Scientist: How does a small helical binder grip a surface where exposed aromatic and aliphatic side chains lie among charged ones, many of them on loops? The target is an isochorismatase-like domain-containing protein from Rhodospirillales.

Its sequence is: MLLSPERSTLVVVDVQERLAPAVHEAGRVVRNAGILLDSAGALGIPVLASEQYPRGLGVTVPTLRERLPADAVFEKIHFACTGEPGFAQRLDTFGRDQIVVCGMEAHVCVLQTVLGLRAMGRTVYLVADAVSSRAPANVELAIARMRANGVEIVSTEMVVFEWLQRAGTPAFKTLSTLIK

The starting minibinder, of 69 residues, is: NEASEELRRDIRDLIDELYDAVQEAIRNGDSVDELIEEAMELMAIALLFEFYEFYDVLEDIYREAKRNQ

Here is the predicted structure of the unmutated complex.
């Protein structure tokens, strides 16, 4: 199913100041999550960002924090966001049936969140070039497992173009500069 | 590296704070429920970053808090 800006919610998992430096290619994850957040903001797509124990791992990295609505960030103690009652309730208030997921680590909090959402019957898209882990092999294993469980595997550029639908709109002019 | 060593130091400080908070809660008869959650989070971080030196102290703190739950 193609992504639609009217049906989508973006979830950014644990892209935190003390975790990101340990993660393989964290710069790519931060850059692509930033593109997704800018695109969501321009198109009115609701966003959530999780933080695992920020007293220890820090808050969401500054470049992403700047792009988040003030009330978009929530703390969790479960690896899966779906383990937090406030998370499912918040998603339900958006009335959106397409869940786009990025962040870290791909094989822990991201995987468990994505599979948790699938177990709840949600349509989930994993942005493969906006996830990573400390070890690259775990990224590959996590993506393969998610695909085997009915998760749609997409790239940042695929998400942005599907949300835009066509060239020639004001949003297209703005967002096309993010992905060049 | 410097970021990892800085994190190790900060986690050690949080463990020390947790130990003190658990002892104070026990002494005062206060709830330890949130302190148990913090012990589990610190243990998860120690496992994730392989800070092996914290495993025993965190387990001891966790078990003592559980006994007073």

Colleague: It has to cover the greasy patches without stranding charges away from water. In the starting model, binder helix 1 forms salt bridges with target R18 and R55, while helix 2 lies across target Y53, L57, I77 and F79. All structures and effects here come from comparing computed predictions, not from measurement.

Scientist: What do E38->D and A44->S do together in binder helix 2?

Colleague: The mutant ranks lower than the starting design, which remains the parent. Binder E38 hydrogen-bonds to target Y53 and pairs with R55, while binder A44 rests against target F79. The shorter aspartate may not reach its partners, but the mutant has no reliable placement, and the two effects cannot be separated.

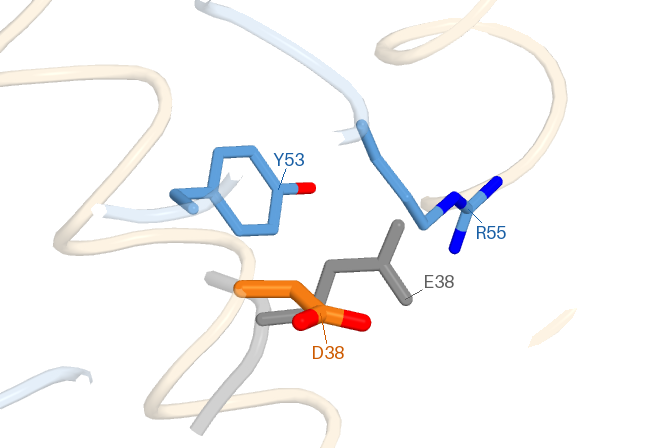
E38->D near target Y53 and R55, with the old side chain gray, the new one orange and target residues blue. Each close-up shows one of several predicted models, with close polar atoms joined by dashes; the text follows the consensus of the predictions, so the two can differ.

Scientist: And L42->Y, in the same helix?

Colleague: Computed binding goes down. The leucine sits against target Y53. The tyrosine's contacts are uncertain, though its larger, rigid ring may fit that space poorly.

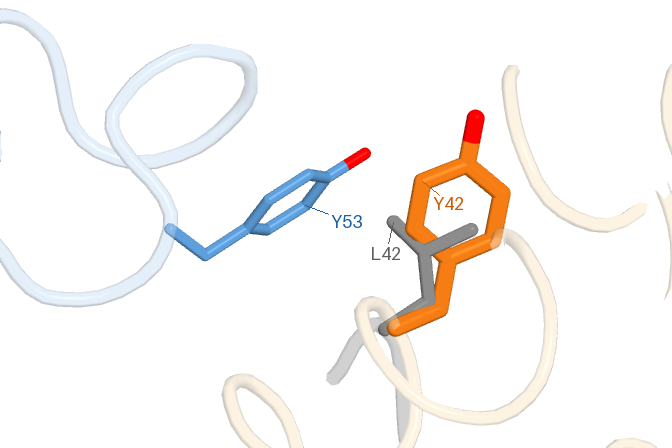
L42->Y beside target Y53.

Scientist: What about pairing E37->Y with E38->D?

Colleague: That is predicted to be damaging. In the parent, E37 touches target I77 and E38 engages target Y53 and R55; the mutant's arrangement is unresolved. Both mutants containing D38 fall, which casts suspicion on the shorter acid without isolating it.

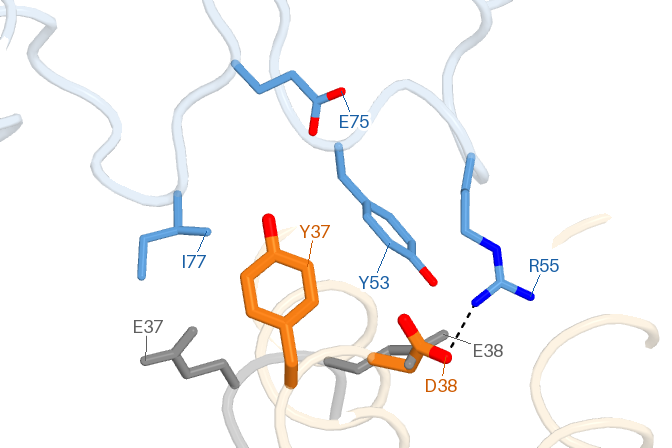
E37->Y and E38->D with target Y53, R55, E75 and I77.

Scientist: Suppose E17->V in helix 1 accompanies E38->Y.

Colleague: This mutant ranks far lower. Both glutamates form salt bridges with target R55, and neither replacement is charged. Leaving the arginine without these partners is a plausible cause, although there is no dependable model of the complex to confirm it.

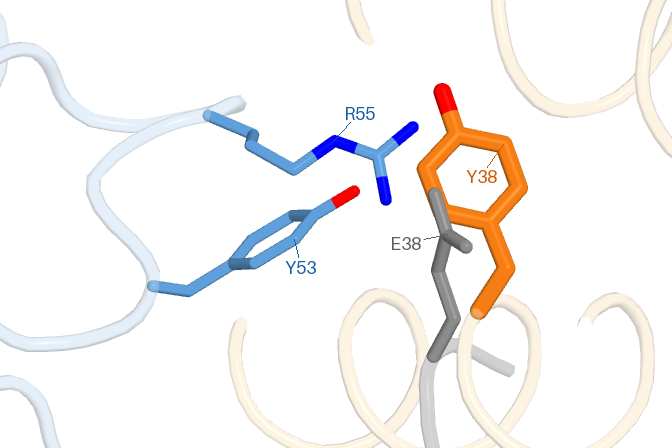
E38->Y near target Y53 and R55.

Scientist: How does E41->Y fare, in the middle of helix 2?

Colleague: It ranks lower. Binder E41 hydrogen-bonds to target Q52 and lies against Y53 and I77. Where the tyrosine goes is unclear, but a bulky ring could crowd those neighbours.

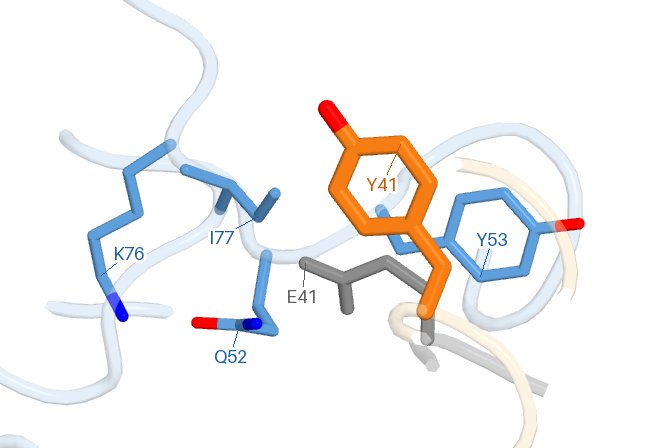
E41->Y with target Q52, Y53, K76 and I77.

Scientist: One turn along, what does I45->M do?

Colleague: Predicted binding drops. The isoleucine nestles against target Y53, G56 and L57. Methionine is also hydrophobic, so the compact, branched shape may be what matters, though the mutant cannot be placed with confidence.

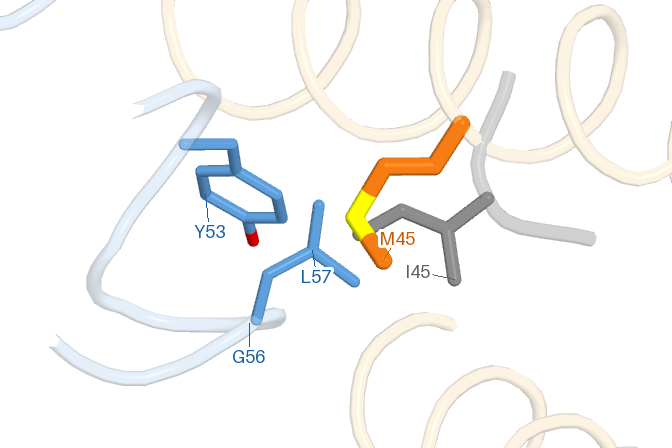
I45->M beside target Y53, G56 and L57.

Scientist: What happens when E37->Y comes with E41->G?

Colleague: Computed binding goes up sharply, and this mutant becomes the parent. Binder Y37 keeps the contact with target I77, adds Y53 and E75, and hydrogen-bonds to E75. Binder G41 gives up the bond to target Q52 and only grazes Y53 and I77. Elsewhere, binder M40 now meets target I77, and binder L48 reaches target F79. Removing the side chain at 41 may let the helix settle while the tyrosine widens its footprint, but the credit belongs to the pair.

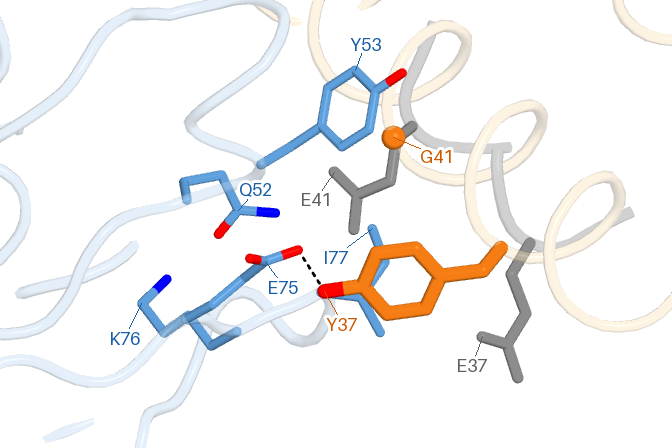
E37->Y and E41->G with target Q52, Y53, E75, K76 and I77.

Scientist: On that parent, what is the effect of L48->P, late in helix 2?

Colleague: It is predicted to be severely damaging. The leucine contacts target F79 and V108 and has a backbone hydrogen bond with R134. No trustworthy arrangement emerges for proline, which lacks an amide hydrogen and probably distorts the helix as well as removing the leucine's packing.

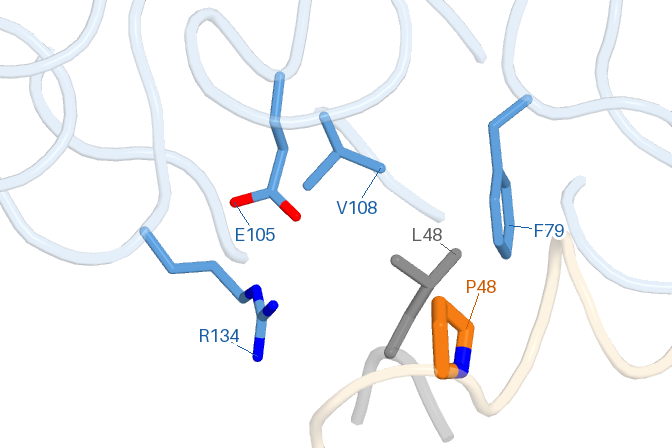
L48->P laid onto the parent's pose, with target F79, E105, V108 and R134.

Scientist: And L48->F?

Colleague: It is predicted to be tolerated, ranking about level with the parent, which keeps leucine. Phenylalanine retains target F79 and the backbone bond with R134 but loses V108, while binder E38 gains packing against target R55. Another large hydrophobic side chain seems to serve about equally well.

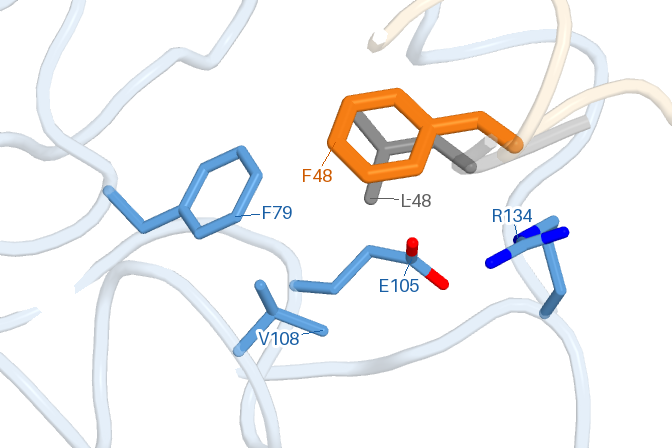
L48->F with target F79, E105, V108 and R134.

Scientist: What does A44->S do alone?

Colleague: The substitution is predicted to be advantageous, and it joins Y37 and G41 in the parent. Serine lies against target F79 just as alanine does, so the contacts do not explain the gain. Its earlier loss alongside E38->D may reflect the aspartate or the different parent.

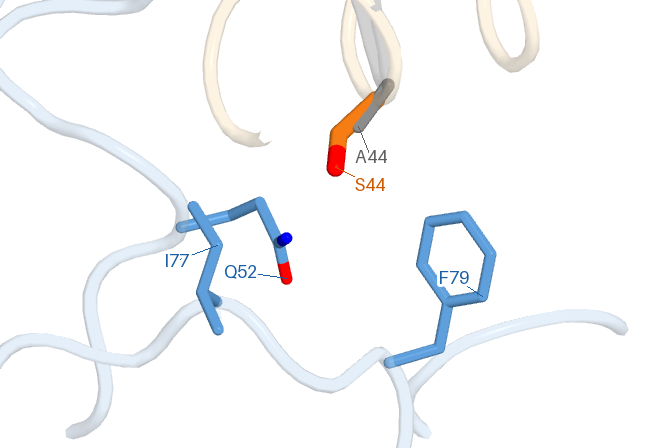
A44->S near target Q52, I77 and F79.

Scientist: How does Y37->W compare?

Colleague: It ranks lower. Tryptophan still covers target Y53, E75 and I77, but the hydrogen bond to E75 disappears. That suggests the tyrosine hydroxyl contributes something that aromatic surface alone does not.

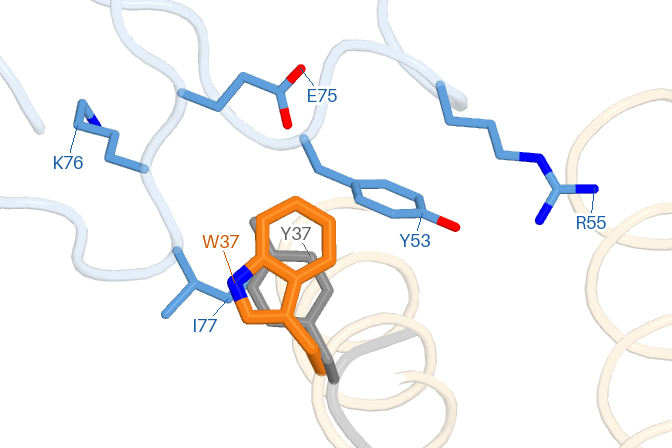
Y37->W with target Y53, R55, E75, K76 and I77.

Scientist: What about Y37->E together with G41->M?

Colleague: Computed binding falls steeply. Binder E37 makes no lasting contact where tyrosine holds target Y53, E75 and I77. Binder M41 does lean on target Y53 and I77, yet binder M40 loses target I77 and binder L48 loses target F79. Those are the contacts that arrive with Y37 and G41, so the helix may be shifting back, with either substitution or both responsible.

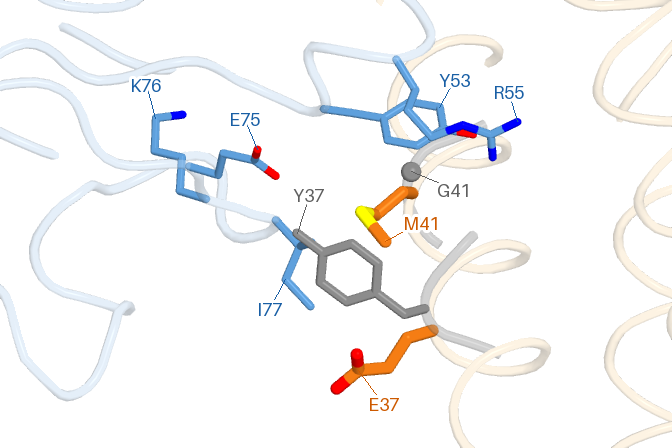
Y37->E and G41->M with target Y53, R55, E75, K76 and I77.

Scientist: And G41->Q, with Y37 left in place?

Colleague: The mutant ranks below the parent. Where glycine hardly reaches the target, glutamine hydrogen-bonds to target Q52, E75 and the K76 backbone, and lies against Y53 and I77. Binder L7 also picks up target L57. These added contacts do not account for a loss. Perhaps accommodating the side chain and stripping its water costs more than they return.

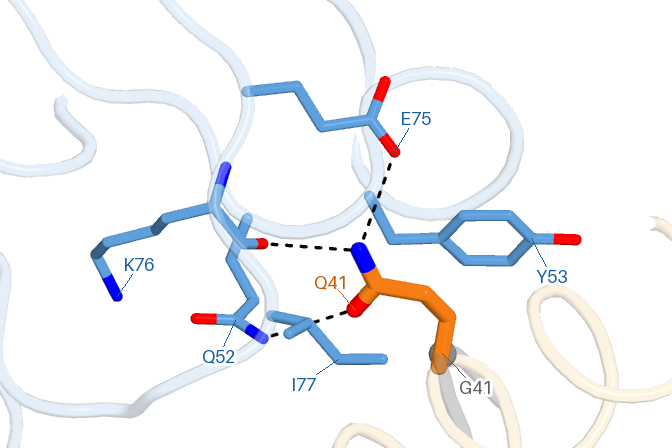
G41->Q with target Q52, Y53, E75, K76 and I77.

Scientist: How does L48->K fare?

Colleague: It ranks far lower, so leucine stays. The lysine cannot be positioned reliably. It would bring a positive charge to where leucine meets the nonpolar target F79 and V108, close to the positive R134, which is probably a poor match.

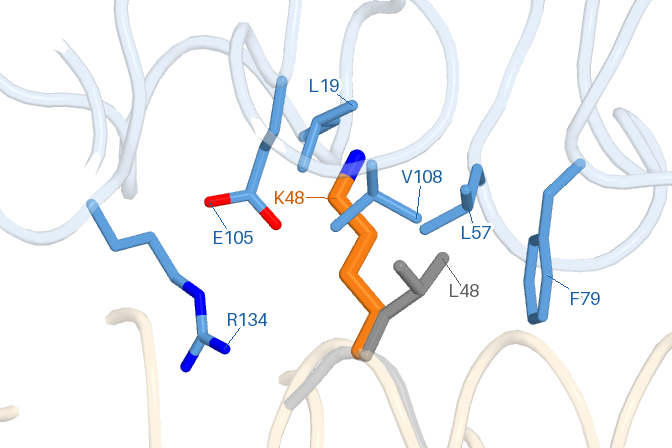
L48->K laid onto the parent's pose, with target L19, L57, F79, E105, V108 and R134.

Scientist: Near the start of helix 1, what does S4->V do?

Colleague: Predicted binding goes up, and the valine is kept. Both side chains only brush target A22, so the contacts offer no clear reason. A nonpolar group may suit that neighbourhood, but that is conjecture.

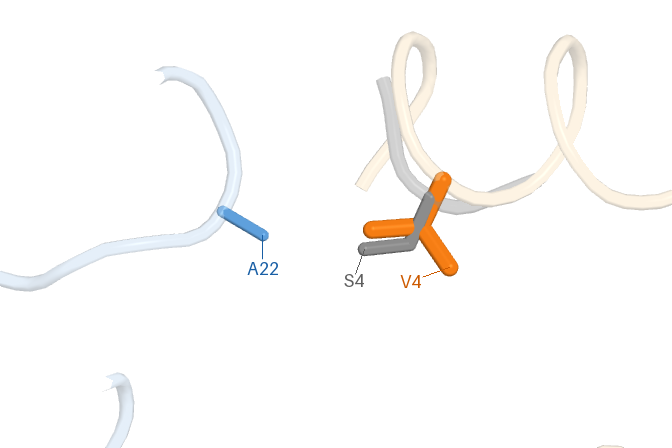
S4->V beside target A22.

Scientist: Which design ranks highest overall?

Colleague: The one carrying S4->V, E37->Y, E41->G and A44->S. It ranks far above the start, and its interface is predicted with confidence.

Its sequence is: NEAVEELRRDIRDLIDELYDAVQEAIRNGDSVDELIYEAMGLMSIALLFEFYEFYDVLEDIYREAKRNQ

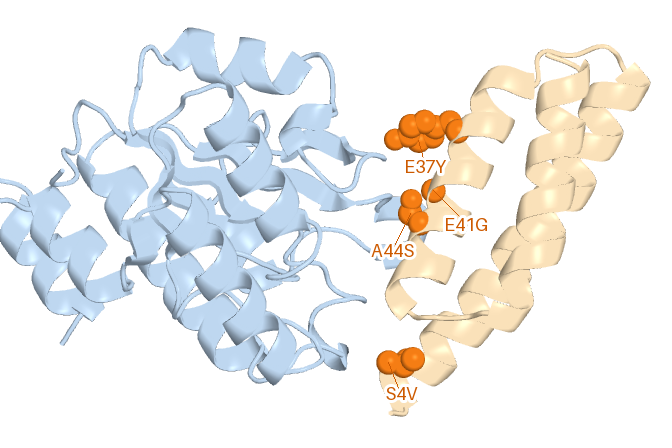
The whole final complex, with the target pale blue, the binder pale orange and side chains that differ from the start as orange spheres.

Scientist: What does this target want from a binder?

Colleague: The predictions favor an interface carried mainly by helix 2. They prefer tyrosine at 37, covering target Y53 and I77 and bonding to E75, and glutamate at 38, engaging target Y53 and R55. Binder M40, L42, I45 and F49 supply the hydrophobic face, with leucine or phenylalanine at 48 against target F79. Glycine is favored at 41 and serine at 44. On helix 1, binder L7 and D10 hold target R18, and valine outranks serine at 4.

They disfavor proline or lysine at 48, tryptophan at 37, tyrosine at 42 and methionine at 45. Replacing binder E38 looks risky, though it changes only in double mutants. Large side chains at 41 are also disfavored, even when they add hydrogen bonds.